# Shaping a minibinder against a hydrogenase maturation protease

A loop phenylalanine, set among aliphatic and acidic side chains, is the landmark of this site on a hydrogenase maturation protease from Actinomycetota. Every structure and binding outcome described here is computed rather than measured.

Target: MDPVRQIARAVLYEGYLLWPYRESALKNRHRWTIGGVHPEGYGSPWLMRTECLLEAGPSDALDVCVRFLHVVTRHPAGQEATEREVTVPGLVLDELLRGPVVTEIEVADGLLRGPGDEARAWEALSGRIETSAERLRPGLARIRVEVVNTTPWPGGSRDEAMLRTLVSAHTVLRAPGARFVSLMDPPEELRAYAAGCDNVGAWPVLVGEDTMLSSPIILYDNPKIAPESPGDLFDATEIDQLLTLSVLALSDEERREIRAGDPRAREILDRCEALTPEELMRLHGVMRKEEHA

Starting 84-residue binder: SMKLLVIKALLELSISIIKKHSEKYTPEEVEDILKSLEELDAIKDTLSEDELREKFMKILKKHTKKYGKKFWKFAKPHMQILMN

Computed backbone of the complex, before any changes:
Amino acid sequence: MDPVRQIARAVLYEGYLLWPYRESALKNRHRWTIGGVHPEGYGSPWLMRTECLLEAGPSDALDVCVRFLHVVTRHPAGQEATEREVTVPGLVLDELLRGPVVTEIEVADGLLRGPGDEARAWEALSGRIETSAERLRPGLARIRVEVVNTTPWPGGSRDEAMLRTLVSAHTVLRAPGARFVSLMDPPEELRAYAAGCDNVGAWPVLVGEDTMLSSPIILYDNPKIAPESPGDLFDATEIDQLLTLSVLALSDEERREIRAGDPRAREILDRCEALTPEELMRLHGVMRKEEHA
Amino acid sequence: SMKLLVIKALLELSISIIKKHSEKYTPEEVEDILKSLEELDAIKDTLSEDELREKFMKILKKHTKKYGKKFWKFAKPHMQILMN
Repeated sequence: MDPVRQIARAVLYEGYLLWPYRESALKNRHRWTIGGVHPEGYGSPWLMRTECLLEAGPSDALDVCVRFLHVVTRHPAGQEATEREVTVPGLVLDELLRGPVVTEIEVADGLLRGPGDEARAWEALSGRIETSAERLRPGLARIRVEVVNTTPWPGGSRDEAMLRTLVSAHTVLRAPGARFVSLMDPPEELRAYAAGCDNVGAWPVLVGEDTMLSSPIILYDNPKIAPESPGDLFDATEIDQLLTLSVLALSDEERREIRAGDPRAREILDRCEALTPEELMRLHGVMRKEEHA
Repeated sequence: SMKLLVIKALLELSISIIKKHSEKYTPEEVEDILKSLEELDAIKDTLSEDELREKFMKILKKHTKKYGKKFWKFAKPHMQILMN
């Protein structure tokens, strides 16, 4: 598995809150809470837009790979996810400059039977990848990749919408022989062009010089993978405070899903919802009262 | 709104964590990080939810760019909450 896929698996597929307080409790219910491109009829976001800068000539080619998780329902209970990817190889820059290239995402619904009464089922997905380019100056282009979820939405709950969502969607752009420009730290002469990139639900970062990873969460250029524990960065009190705030930041629908799924998560939610505004502000310190240097 | 209170509490928590764990950074890094966070904290009650979220995200993005992996590890849980 190449370095970009390793980064995605380690950083992007944690669709749960900050860190699991207990691995089984919150991880299973919240691993779908970030980076989702929902069916348009359900609500926002239904589009992910990547814009980045490429230094290349007209004969240089671009490969685009859109990757995501597809929720699979397990019988008799539970959920898991399958990785999906759609590759659009060999997009010649000169052709992109003349018009967009549209690629369909199509995943048929399915059912797989396992041992005993076990089964795995997933809903159909449909979507569109539109790749285009704009010349900004000789040797420099802005590349745009839009991913739209066109899966029909018949109405229903958030759980039903998540079955039809491109979860943790991210885009990998490769241009061998060309060079992507850092959006975080561009050369001074390219800073205005970088500021003009309009990313929606996307955070493009460099992986080497010829690859851009458009992430649904904030990263830095050339991200490194290392196993990390919340306890290495924060003490237990701080972890609890961050978890409490993350639960309180969820939508009412997301809170209902947590309450239904896991007794530990329900306990945290009940505690959080019982907090007064005064008590909530106290969770993060006493800076309003007396300073301690 | 509840989300506004959460963002305000998160900002105050971020300041507290940087102060408590300042040995993980150089003195120059601590000063730079705290200056921007405390400046935002000073005006947070004058901002809408969207304004506060946007300014807080900008600060986190700026220092992630400047300090890389070490700051990103700190910033990631804050950013995840803000994106919710």

Each step makes a substitution in the current lead, the best binder so far.

## Step 1: K73Y

What happens when tyrosine replaces Lys73 in the binder's helix 4?

Prediction: Binding is expected to stay about the same, and the current lead stands. Tyrosine keeps lysine's contact with target Leu233 but gives up the salt bridge to Glu228. New contacts elsewhere may offset the loss.

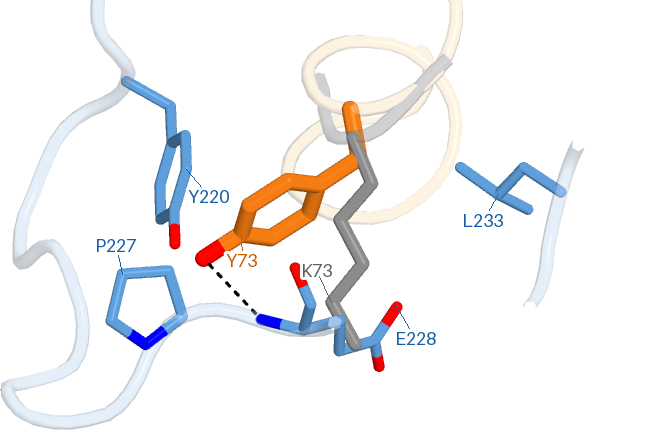
K73Y, with the old side chain gray, the new one orange, and target residues including Glu228 and Leu233 blue. These views use one predicted model apiece and draw its polar contacts as dashes; a bond that most other predictions lack is treated as absent in the text.

## Step 2: K69P

How does proline fare in place of Lys69, in helix 4?

Prediction: The variant is predicted to bind more tightly and becomes the current lead. Proline still rests against target Tyr220 and adds Ala226, while binder Lys70 reaches target Glu228 and Leu233. Its rigid ring may help position this stretch of helix.

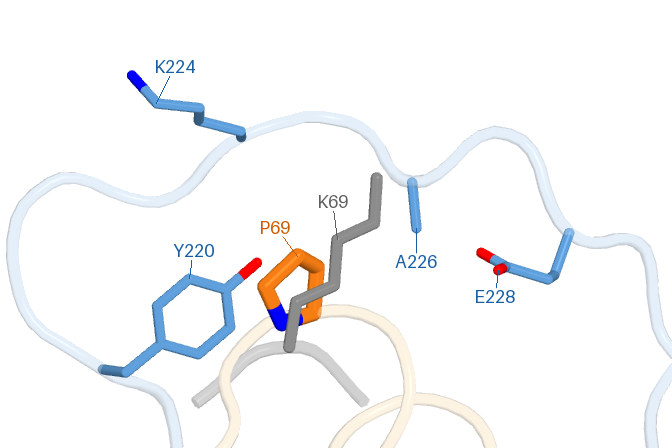
K69P beside target Tyr220 and Ala226.

## Step 3: W72H

What follows from exchanging Trp72, in helix 4, for histidine?

Prediction: This is expected to hurt, so tryptophan stays. Histidine preserves the hydrogen bond to the target's Ile218 backbone and the contact with Leu219, but loses target Val11, Ile217 and Tyr220. In this setting, the smaller ring seems to leave nonpolar surface uncovered.

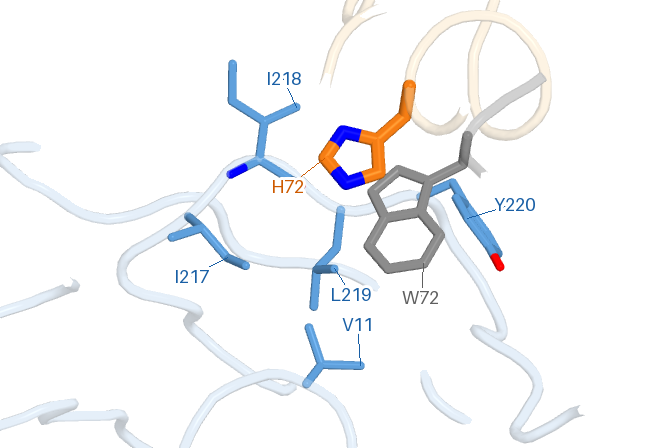
W72H among target Val11, Ile218, Leu219 and Tyr220.

## Step 4: K65D

What does reversing the charge of Lys65, in helix 3, do?

Prediction: Aspartate is predicted to destabilize the complex and is dropped. Lysine hydrogen-bonds to the target's Met184 backbone and pairs with Asp185. Aspartate only grazes target Ile217 and Ile218 in a shifted pose, perhaps repelled by lysine's acidic partner.

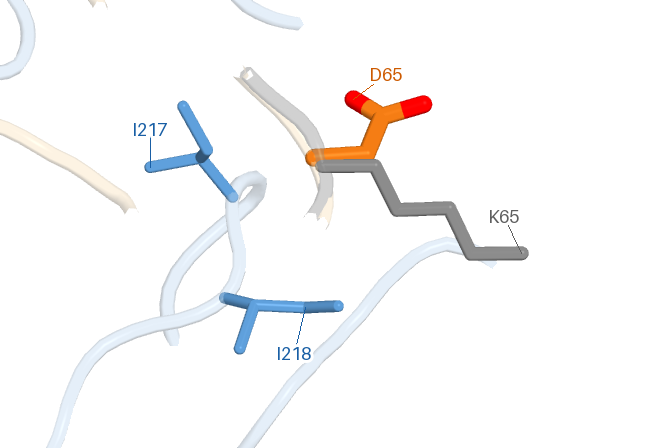
K65D near target Ile217 and Ile218, with the old binder overlaid on the new pose.

## Step 5: K76V

How does valine compare with Lys76, in helix 4?

Prediction: Valine is expected to help and joins the current lead. Lysine's hydrogen bond to the backbone of target Val11 gives way to packing against target Tyr16. A compact nonpolar group may suit this patch better than a long, charged one.

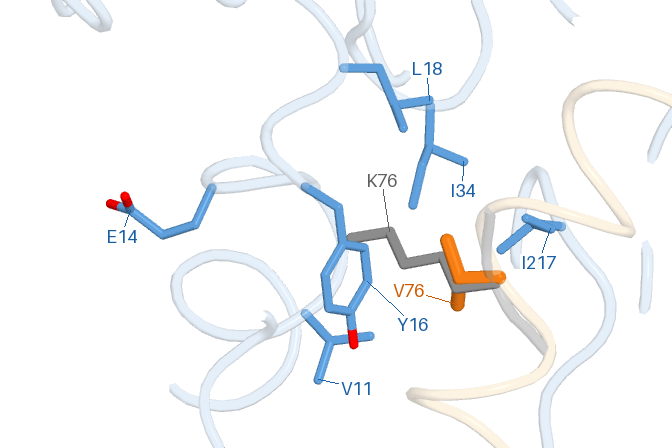
K76V with target Val11, Tyr16 and Ile34.

## Step 6: V6L

What if Val6, in helix 1, grows to leucine?

Prediction: The design is predicted to bind more weakly, and valine remains. Valine sits against target Leu245 and Leu248, whereas leucine trades Leu245 for Leu280. Binder Ala9 also loses target Leu245, suggesting that the extra length disturbs a close fit.

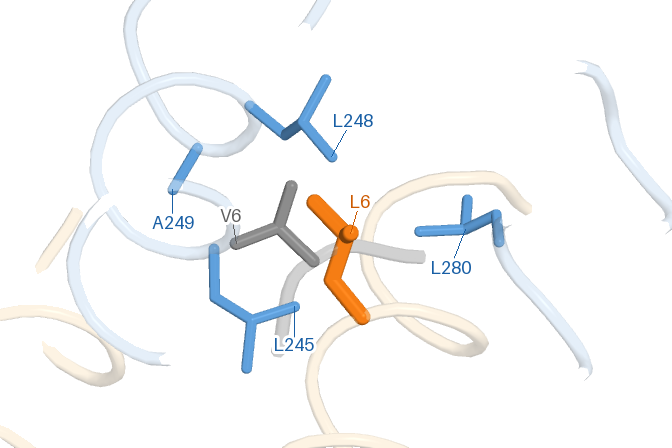
V6L facing target Leu245, Leu248 and Leu280.

## Step 7: K61V

What is the effect of valine at Lys61, in helix 3?

Prediction: The substitution is expected to hurt and is discarded. Both side chains touch target Ile218, and binder Pro69 gains target Lys224, so the contacts leave the result unexplained.

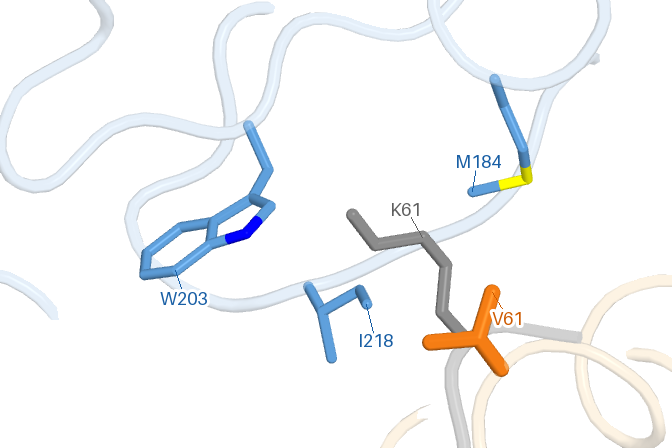
K61V near target Met184, Trp203 and Ile218.

## Step 8: V76G

How does binding respond when Val76 becomes glycine?

Prediction: Glycine is predicted to destabilize the complex, so valine stays. The contact with target Tyr16 disappears, and binder Pro77 loses target Leu242. Glycine has no side chain to pack and may also loosen helix 4.

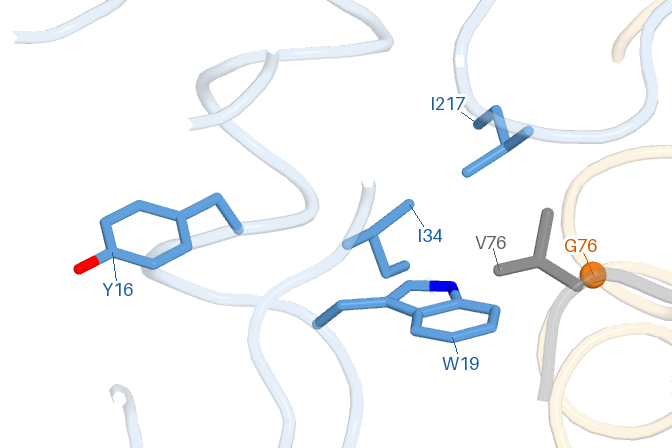
V76G with target Tyr16, Ile34 and Ile217.

## Step 9: I17N

What comes of putting asparagine at Ile17, in helix 1?

Prediction: This variant is predicted to bind far more weakly and is set aside. Isoleucine lies against target Phe234 and Glu238; asparagine retains only Glu238, and the pose shifts. A polar amide is probably a poor cover for the phenylalanine ring.

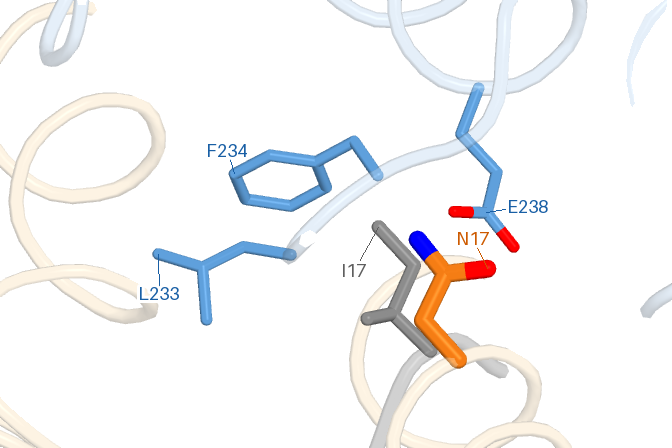
I17N beside target Phe234 and Glu238.

## Step 10: W72E

What happens with glutamate in place of Trp72?

Prediction: It is expected to hurt greatly and is not kept. Tryptophan touches target Val11, Tyr16, Leu219 and Tyr220 and hydrogen-bonds to the Ile218 backbone, while glutamate makes no lasting contact. A carboxylate offers neither a ring nor a hydrogen-bond donor, which may explain the loss.

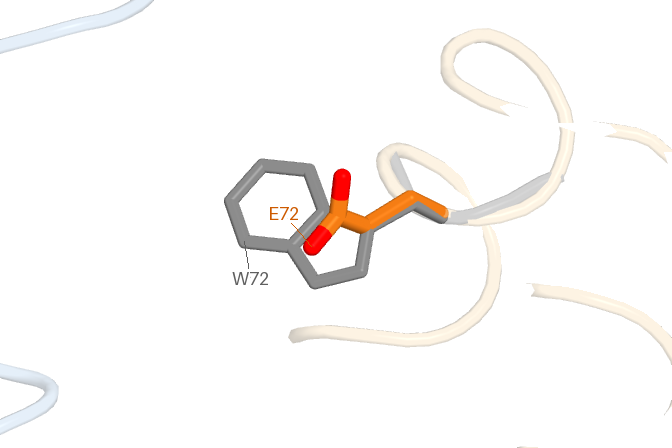
W72E, with the old binder overlaid on the new pose.

## Step 11: V76A

How does alanine perform at Val76?

Prediction: Binding is predicted to weaken, and valine is retained. Both residues touch target Tyr16, so the contacts alone do not separate them. Together with glycine and lysine, alanine suggests a preference for moderate nonpolar bulk.

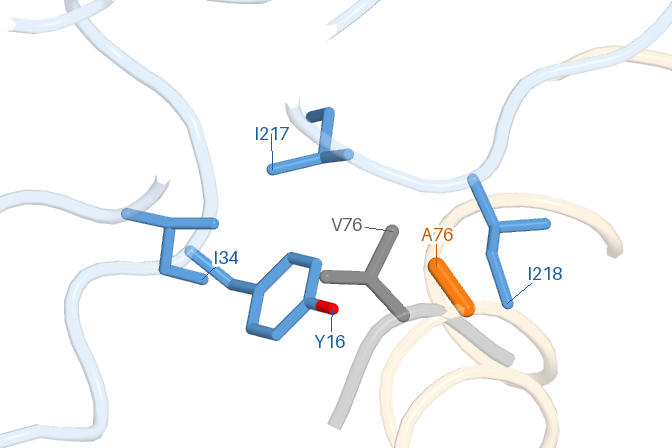
V76A near target Tyr16 and Ile34.

## Step 12: L10A

What does trimming Leu10, in helix 1, to alanine do?

Prediction: The change is predicted to destabilize the complex and is dropped. Leucine presses against target Leu245, which alanine scarcely reaches, probably leaving a gap between the helices.

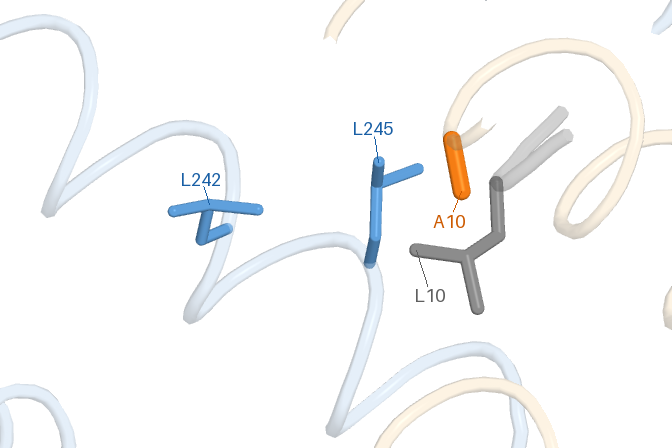
L10A opposite target Leu242 and Leu245.

## Step 13: W72H

How does histidine at Trp72 fare in a binder carrying K69P/K76V?

Prediction: It is predicted to bind far more tightly and becomes the current lead. Histidine keeps the hydrogen bond to the target's Ile218 backbone and contacts with Leu219 and Tyr220, while releasing target Val11 and Tyr16. Binder Val76 gains target Ile34.

Only K76V distinguishes this background from that of step 3, so the value of histidine appears to depend on its neighbor a helical turn away. Valine may let the helix settle around the smaller ring in a way that lysine does not.

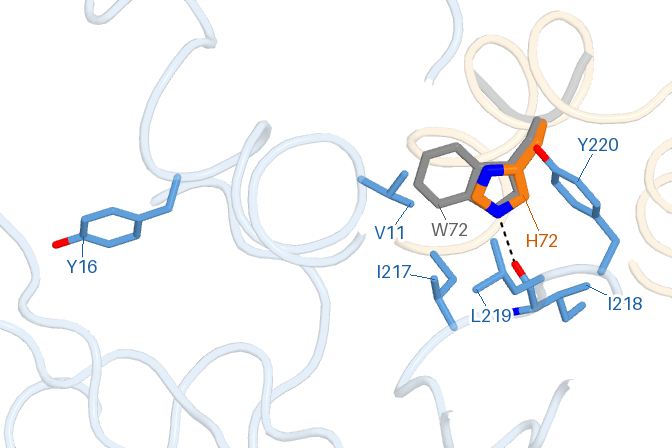
W72H among target Tyr16, Ile218, Leu219 and Tyr220.

## Step 14: K73Y

What does tyrosine at Lys73 do alongside K69P/W72H/K76V?

Prediction: Here it is expected to hurt severely, so lysine stays. Lysine now forms a salt bridge with target Glu14, hydrogen-bonds to the Glu228 backbone and touches Leu233. Tyrosine instead meets target Val11, Ala226 and Pro230, and binder Lys61 and Lys65 lose contacts. Lysine's changed partners may explain why a swap tolerated in step 1 is now costly.

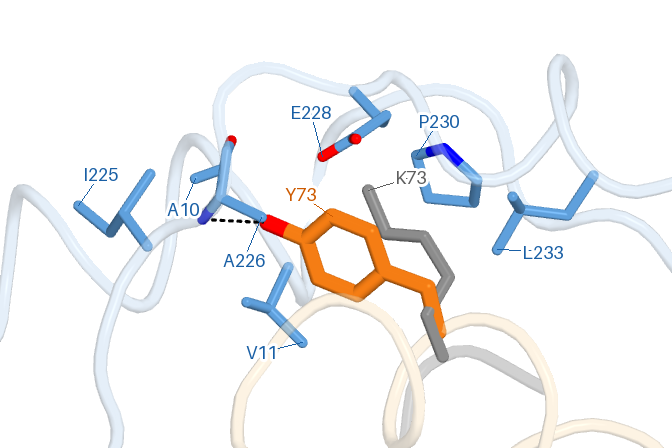
K73Y with target Val11, Ala226, Glu228 and Pro230.

## Step 15: L10I

What if Leu10 becomes its isomer, isoleucine?

Prediction: Little change in binding is expected, and the current lead keeps leucine. Isoleucine also rests on target Leu245, so similar nonpolar volume seems sufficient despite different branching.

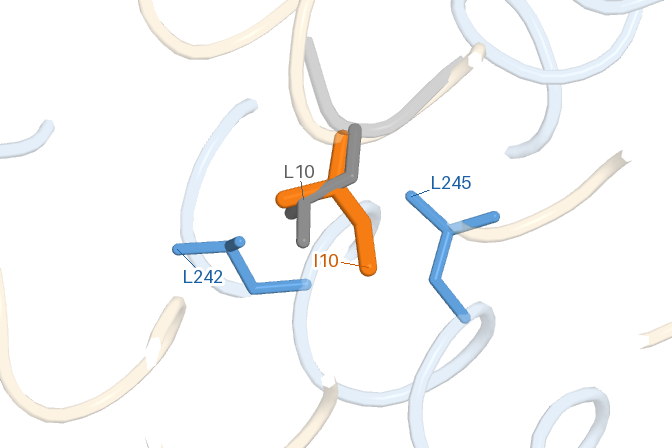
L10I beside target Leu242 and Leu245.

## Step 16: L10Y

How does tyrosine compare with Leu10?

Prediction: Tyrosine is predicted to destabilize the complex sharply and is discarded. It touches target Leu242 as well as Leu245, but binder Glu12 and Lys65 lose target Met281 and Met184, respectively. The large, polar-tipped ring may wedge the surfaces apart.

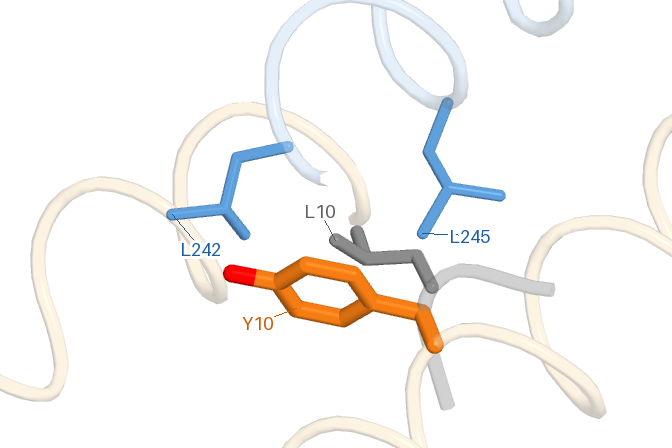
L10Y facing target Leu242 and Leu245.

## Step 17: K20R

What results from arginine at Lys20, in helix 1?

Prediction: Predicted binding is essentially unchanged, and lysine remains. Arginine keeps the salt bridge to target Asp235 and adds one to Glu238. The cost of drawing charged groups away from water may cancel the gain.

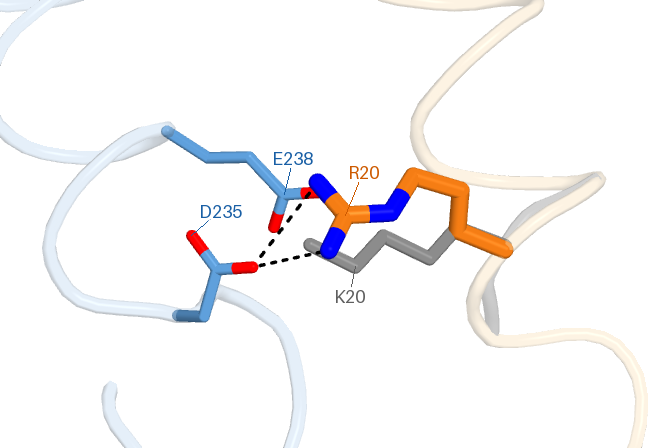
K20R with target Asp235 and Glu238.

## The design with K69P/W72H/K76V

The best design overall carries these three substitutions, all in helix 4, and is predicted to bind far more tightly than the start.

Final binder: SMKLLVIKALLELSISIIKKHSEKYTPEEVEDILKSLEELDAIKDTLSEDELREKFMKILKKHTKKYGPKFHKFAVPHMQILMN

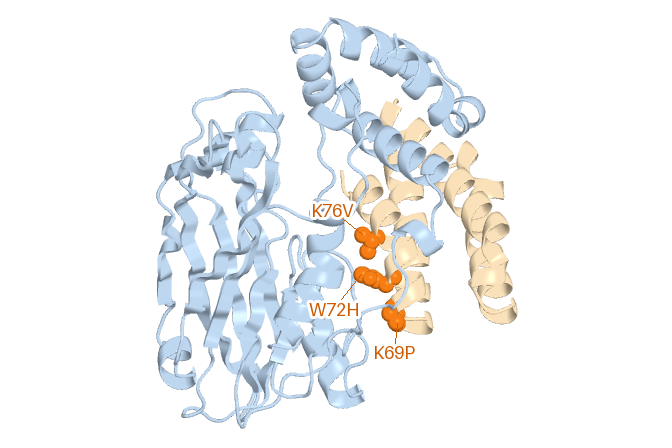
The final complex, with the target pale blue, the binder pale orange and the K69P/W72H/K76V side chains as orange spheres.

## What this target wants from a binder

Along helix 1, the predictions favor closely sized nonpolar side chains: valine at 6 and leucine or isoleucine at 10 against target Leu245, and isoleucine at 17 against target Phe234. Either lysine or arginine at 20 suits target Asp235. In helix 3, they favor keeping Lys61 and Lys65, the latter reaching the target's Met184 backbone.

In helix 4, they favor proline at 69 against target Tyr220, a hydrogen-bonding ring at 72 for the target's Ile218 backbone, lysine at 73 near target Glu14, and valine at 76. These positions are best judged together, since histidine outperforms tryptophan at 72 with Val76 but not with Lys76.

The predictions disfavor acidic residues at binder positions 65 and 72, a polar amide at 17, extra bulk at 6 or 10, very small residues at 10 or 76, and tyrosine at 73 in the remodelled helix.